The target was a YdhG-like domain-containing protein from Maritalea, or possibly one domain of it: MTEITPEQFLQTIEDPQRRADCTRIHDMMLAASDWPAKMWGPCVIGYSSYKYKYPSGHSGETFRIGFANRKNQITLYILWYPDKDDPLLAKLGKHKIGKGCLYIKRLSDIDESVLEQLIARAVREFGQRHEIVE

The starting binder was a nanobody (VHH): EVQLVESGGGLVQPGGSLRLSCVGSGRTSDLIFTGWYRQAPGQEPEFLARIGRFGFPIYADSVKGRFTISRDLAKSTVYLQMDYLKPEDTAVYYCNALQSGETEKAWGQGTQVTVSS

The site was mostly helical. One stretch of the target offered a small nonpolar patch at Leu30, Ala31 and Ala32, flanked by Asp27 and the loop residue Asp34, while another contributed Glu112, Glu116, Gln117 and Ala120. Residues are numbered sequentially along each chain, without an antibody numbering scheme. All structures and effects on binding described here were computed rather than measured. Each variant was built from, and compared with, the best design so far, called the incumbent.

The first variant changed isoleucine 32 to proline in CDR1 and arginine 53 to tyrosine in CDR2. Ile32 had rested against target Asp27, Leu30 and Ala31, while Arg53 formed a salt bridge with Asp27 and lay near the target's similarly charged Arg24. The pair was predicted to be deleterious. No reliable pose emerged, so backbone restriction by proline and loss of the salt bridge remained only possible causes.

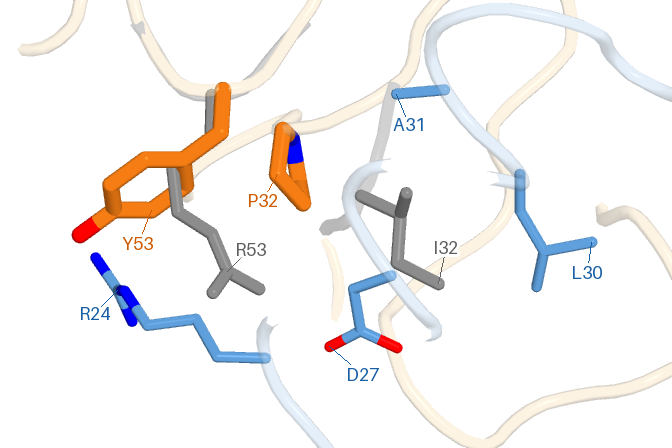
Isoleucine 32 to proline and arginine 53 to tyrosine, overlaid on the earlier pose near target Arg24, Asp27, Leu30 and Ala31, with old side chains gray, new ones orange and target residues blue. Throughout, dashed lines are the polar contacts of just the one model drawn; the description keeps to bonds found in a majority of the models.

Next came phenylalanine 33 to glycine and, in CDR3, leucine 98 to glycine. Both original residues touched target Leu30, and Phe33 also reached Ala31 and Asp34. This variant ranked worse. It could not be placed with confidence, but removing both side chains probably stripped cover from the nonpolar patch.

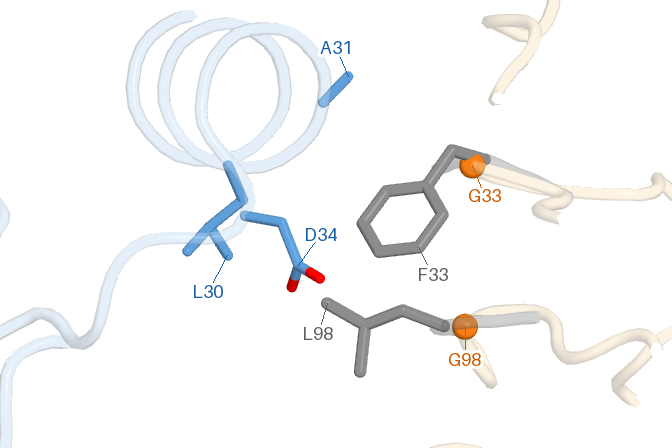
Phenylalanine 33 to glycine and leucine 98 to glycine, overlaid on the earlier pose beside target Leu30, Ala31 and Asp34.

Another variant combined glycine 52 to leucine with serine 100 to arginine. Gly52 had only grazed target Glu116, and Ser100 hydrogen-bonded to target Asp27. Together the mutations were predicted to boost binding greatly, and this became the incumbent. Leu52 packed against target Ala31, Ala32 and Glu116, and Arg100 formed a salt bridge with Asp27. The backbone of binder residues 53, 54 and 56 gained hydrogen bonds to Glu116, although binder Arg50 lost its packing on target Asp34. Leucine may have filled a gap and settled CDR2, but its share could not be separated from arginine's.

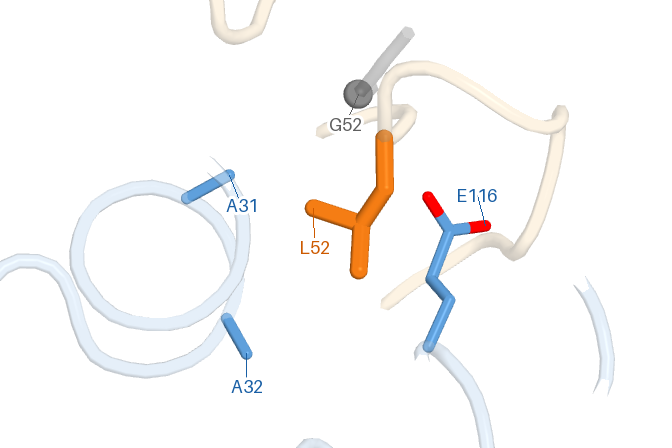
Glycine 52 to leucine, with target Ala31, Ala32 and Glu116.

Phenylalanine 56 to valine was then paired with threonine 103 to tyrosine. Phe56 lay against target Glu116, Gln117 and Ala120, whereas Thr103 had no stable contact. The result was superior by the score, and both mutations were kept. Val56 gave up Ala120 but retained the other contacts, and the backbone of binder Gly55 also bonded to Glu116. Tyr103 packed against target Glu7, His26 and Leu30 and hydrogen-bonded to Asp27. A long aromatic side chain with a polar tip plausibly suited this mixed surface, though neither mutation was tested alone.

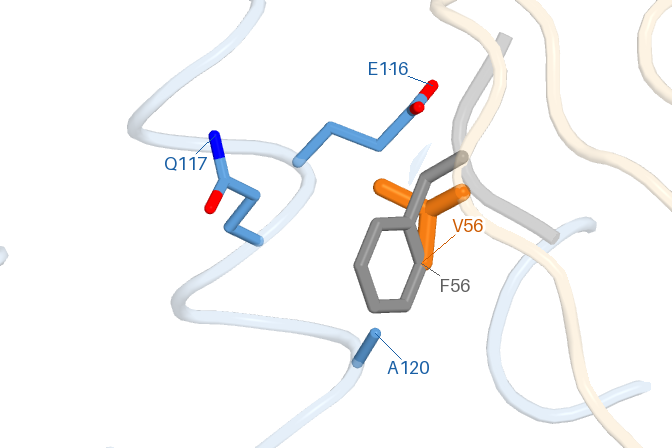
Phenylalanine 56 to valine, with target Glu116, Gln117 and Ala120.

Three mutations followed together: phenylalanine 54 to leucine, arginine 100 to serine and glutamate 102 to histidine. Phe54 packed on target Glu112, Ser113 and Glu116, Arg100 paired with target Asp27, and Glu102 made no lasting contact. The trio was predicted to improve binding and was carried forward. Leu54 kept the same partners, Ser100 restored the original hydrogen bond, and His102 stayed off the target. Binder Arg53 lost its backbone bond to Glu116 and again approached target Arg24. These contacts did not explain the gain, although removing a negative charge near an acidic site may have helped.

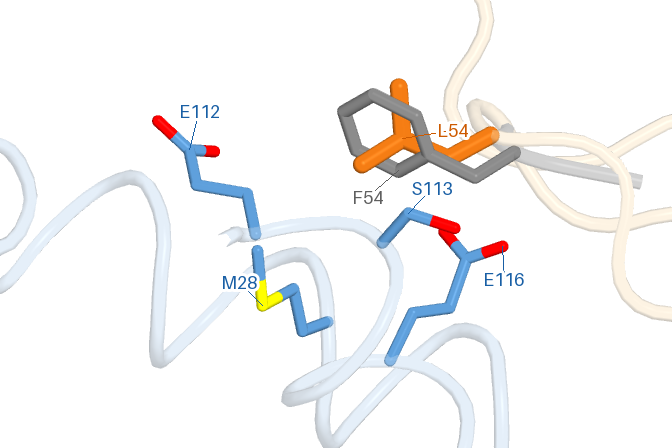
Phenylalanine 54 to leucine, with target Met28, Glu112, Ser113 and Glu116.

The next variant carried isoleucine 32 to proline, leucine 52 to tyrosine and leucine 54 to asparagine. Ile32 now touched target Asp27 and Ala31, Leu52 spanned Ala31, Ala32 and Glu116, and Leu54 covered Glu112, Ser113 and Glu116. It ranked far worse and yielded no dependable pose. Loop distortion by proline, crowding by tyrosine or weaker packing by asparagine could each have contributed.

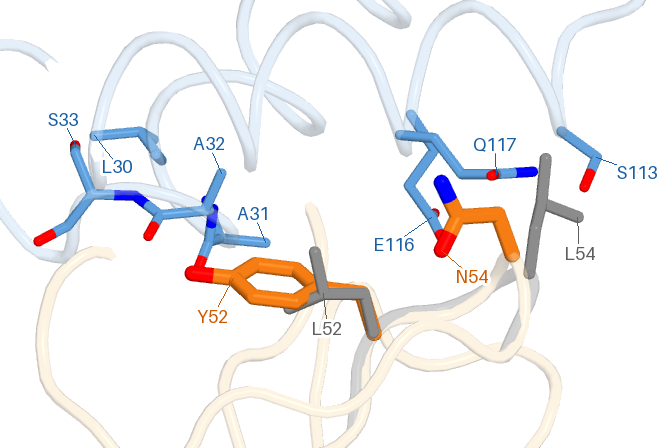
Leucine 52 to tyrosine and leucine 54 to asparagine, overlaid on the earlier pose among target Leu30 to Ser33, Ser113, Glu116 and Gln117.

Leucine 54 to asparagine was also tried with leucine 98 to phenylalanine. Leu54 sat against target Glu112, Ser113 and Glu116, while Leu98 by now only brushed Leu30. This combination was predicted to impair binding severely. The pose was again uncertain. Since phenylalanine and leucine had both served at position 54, a polar residue may have fitted poorly there, but the larger ring at 98 could also have been responsible.

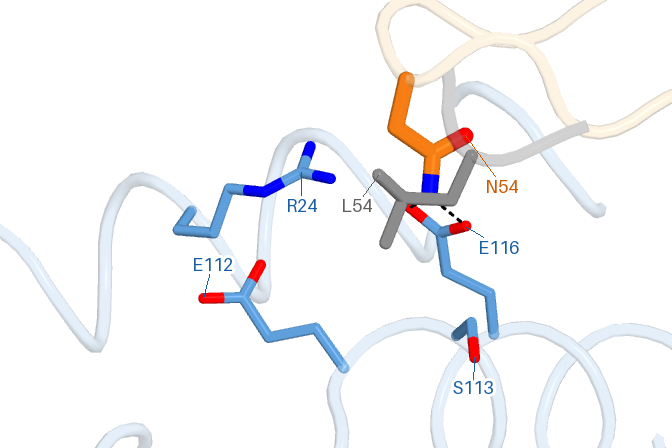
Leucine 54 to asparagine, with target Arg24, Glu112, Ser113 and Glu116.

Isoleucine 32 to leucine came next, with arginine 53 to histidine. Ile32 contacted target Asp27 and Ala31, and Arg53 lay against target Arg24 despite their like charges. The change was predicted to be neutral, so the incumbent stayed. Leu32 kept only Asp27, and His53 lightly touched Arg24 and Glu116. Binder Phe33 and Ile58 gained packing on target Asp34 and Ala120, respectively, while binder Ser100 lost its hydrogen bond and Tyr103 its contact with target His26. Gains and losses appeared to cancel.

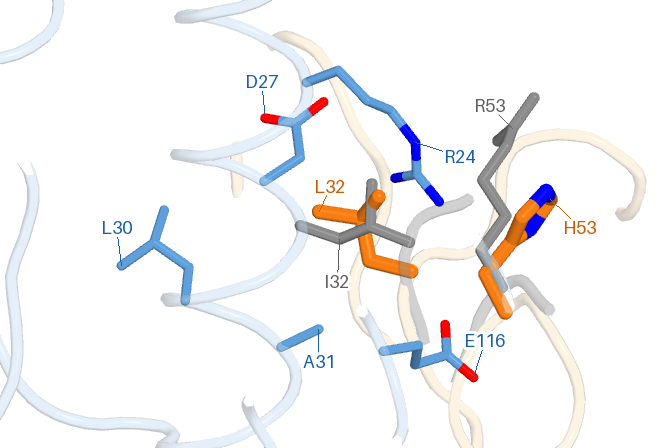
Isoleucine 32 to leucine and arginine 53 to histidine, with target Arg24, Asp27, Leu30, Ala31 and Glu116.

Phenylalanine 33 to tyrosine was combined with isoleucine 58 to leucine, at positions touching target Ala31 and Ala32, respectively. By the score, this variant was markedly inferior. Yet both contacts survived, and Tyr33 added packing and a hydrogen bond to target Asp34, so the contacts did not account for the drop. The cost of burying a hydroxyl, or the altered branching at 58, might have outweighed the new bond.

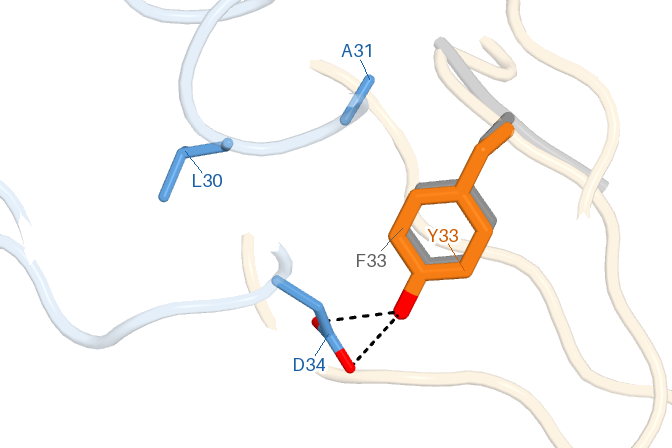
Phenylalanine 33 to tyrosine, with target Leu30, Ala31 and Asp34.

Arginine 53 to leucine was tested alone, replacing the positive side chain that lay against target Arg24. It was predicted to diminish binding. Leu53 still packed on Arg24 and gained a backbone hydrogen bond to target Glu116, with the like-charge pairing gone. Because histidine had been tolerated in the earlier pair, this position among charged target residues may have preferred a polar side chain.

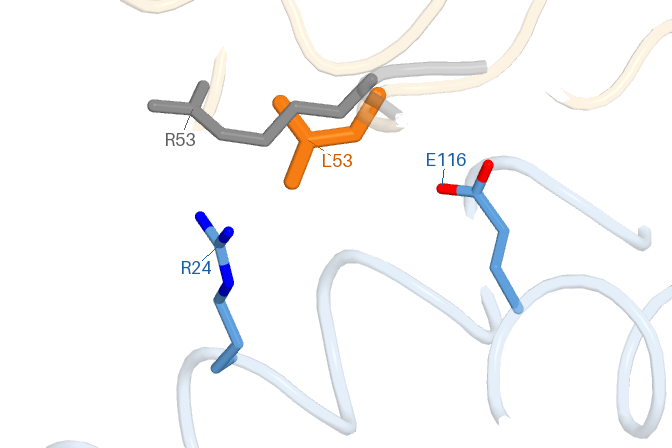
Arginine 53 to leucine, with target Arg24 and Glu116.

Another single mutation, isoleucine 32 to asparagine, altered the residue resting on target Asp27 and Ala31. The variant ranked much worse. Asn32 touched only Asp27, and binder Tyr103 lost its hydrogen bond to that residue. Leucine had also given up Ala31 without an overall penalty, so the likelier cause was the loss of nonpolar bulk.

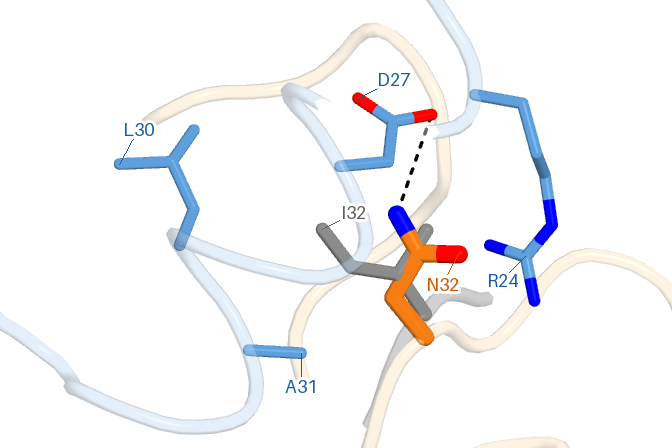
Isoleucine 32 to asparagine, with target Arg24, Asp27, Leu30 and Ala31.

Isoleucine 32 to alanine and leucine 98 to alanine shortened one side chain that packed on target Asp27 and Ala31 and another that skimmed Leu30. The pair was predicted to be strongly deleterious. Ala32 scarcely reached Ala31, Ala98 made no persistent contact, and binder Ser100 lost its hydrogen bond. Binder Arg50 gained a salt bridge with target Asp34, and binder Gly101 a backbone bond to Asp27, but these apparently could not replace the lost packing.

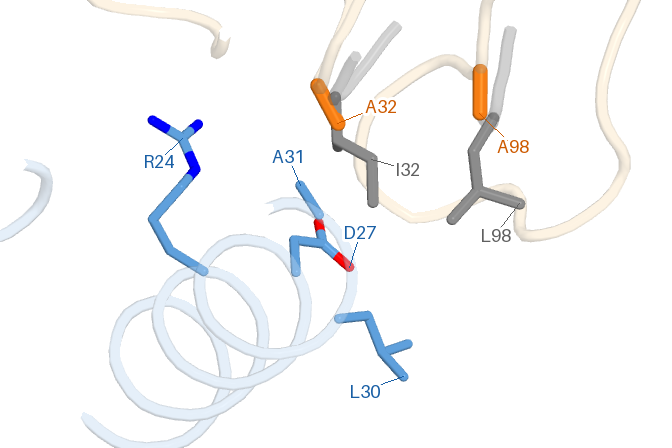
Isoleucine 32 to alanine and leucine 98 to alanine, with target Arg24, Asp27, Leu30 and Ala31.

Isoleucine 58 to threonine was then joined by serine 100 to alanine. Ile58 covered target Ala32, and Ser100 hydrogen-bonded to target Asp27. Binding was predicted to be greatly impaired, and no trustworthy pose was found. The pair put a hydroxyl at a nonpolar contact and removed one from a polar contact, either of which could have mattered.

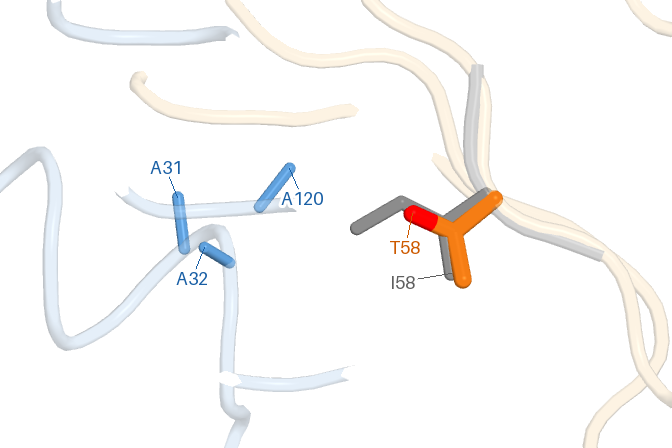
Isoleucine 58 to threonine, overlaid on the earlier pose near target Ala31, Ala32 and Ala120.

Proline 57 to isoleucine changed a CDR2 residue with no regular target contact. This mutation was predicted to be beneficial and entered the incumbent. Ile57 did not engage the target either, leaving the contacts no explanation to offer. Releasing proline's backbone constraint may have helped the neighboring binder residues Val56 and Ile58 to settle.

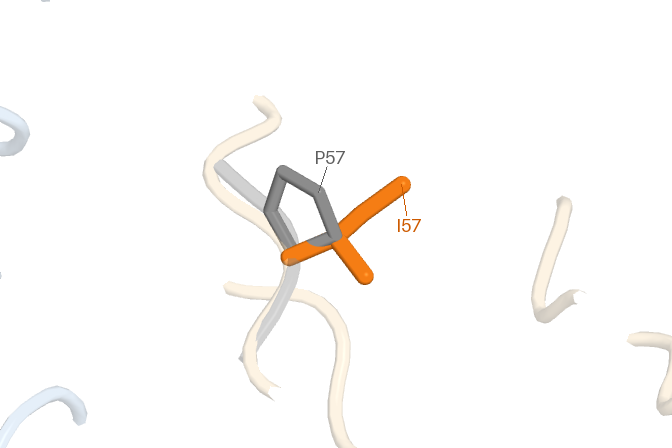
Proline 57 to isoleucine, with no target residue close enough to be drawn.

Isoleucine 32 to leucine returned on its own, again at the contact with target Asp27 and Ala31. It ranked about level with the incumbent and was not adopted. Leu32 kept Asp27 but lost Ala31, while binder Phe33 gained packing on target Asp34. A nonpolar side chain of equal size seemed an adequate substitute.

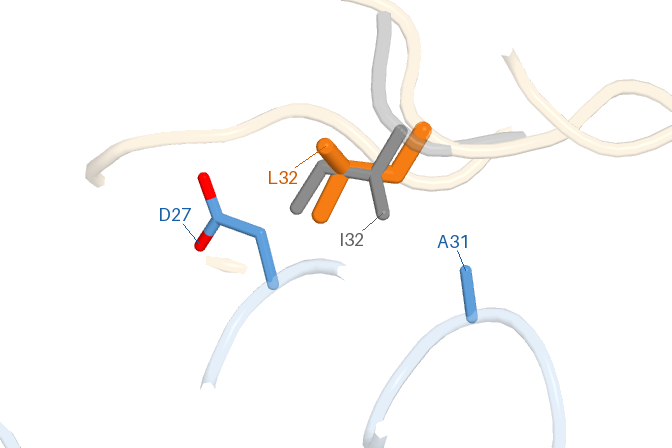
Isoleucine 32 to leucine, with target Asp27 and Ala31.

Serine 100 to glycine was paired with tyrosine 103 to leucine. Both original residues hydrogen-bonded to target Asp27, and Tyr103 also lay against Glu7, His26 and Leu30. The variant was predicted to diminish binding sharply. Gly100 hardly touched Asp27, and Leu103 retained only Glu7. Losing both hydrogen bonds along with much of the ring's packing was the probable cause.

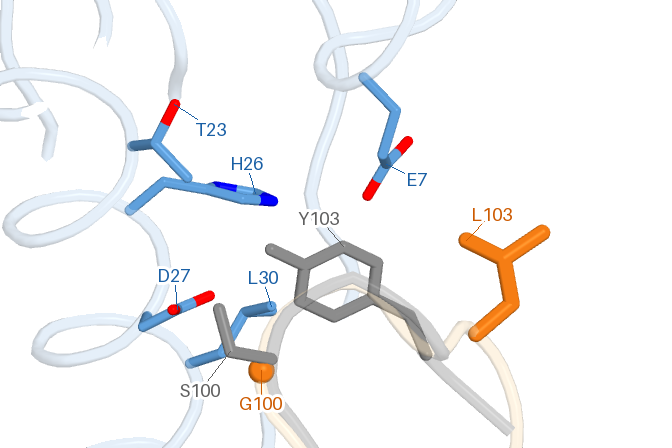
Tyrosine 103 to leucine and serine 100 to glycine, with target Glu7, Thr23, His26, Asp27 and Leu30.

The best design overall ranked far better than the start and had a confidently predicted interface. It carried Leu52, Leu54, Val56, Ile57, His102 and Tyr103, with position 100 back at serine: EVQLVESGGGLVQPGGSLRLSCVGSGRTSDLIFTGWYRQAPGQEPEFLARILRLGVIIYADSVKGRFTISRDLAKSTVYLQMDYLKPEDTAVYYCNALQSGHYEKAWGQGTQVTVSS

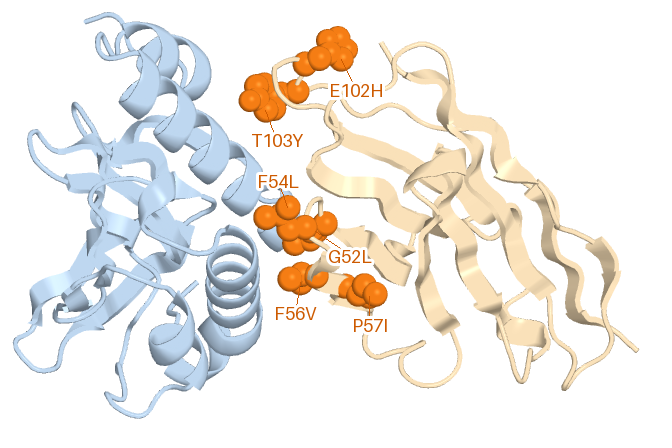
The final complex, with the target pale blue, the binder pale orange and side chains that differ from the start shown as orange spheres.

For this target, the predictions favored nonpolar cover over Ala31 and Ala32, supplied by binder Ile32, Phe33, Leu52 and Ile58, with leucine also acceptable at 32. In CDR2, the favored design packed Leu54 and Val56 against the helix bearing target Glu116, bonded to that glutamate through the backbone of residues 54 to 56, and had isoleucine in place of proline at 57.

Polar partners surrounded this core. Binder Ser100 and Tyr103 hydrogen-bonded to target Asp27, with the tyrosine also covering Glu7, His26 and Leu30. Binder Tyr37 and Lys105 engaged target Asp34, and binder Arg50 bonded to the backbone of Ala31 and Ala32, though none of these three was varied. Binder position 53 appeared to suit a polar residue, and its arginine ended in a salt bridge with target Glu112 despite lying near Arg24.

The predictions argued most directly against asparagine at binder position 32 and leucine at 53. On the less certain evidence of combined mutations, they also disfavored proline or alanine at 32, replacing Phe33, Leu52, Ile58 or Leu98, asparagine at 54, and removing the hydrogen-bonding groups at 100 and 103. They tended to reward added packing, and an extra hydrogen bond or salt bridge was no guarantee of a better rank.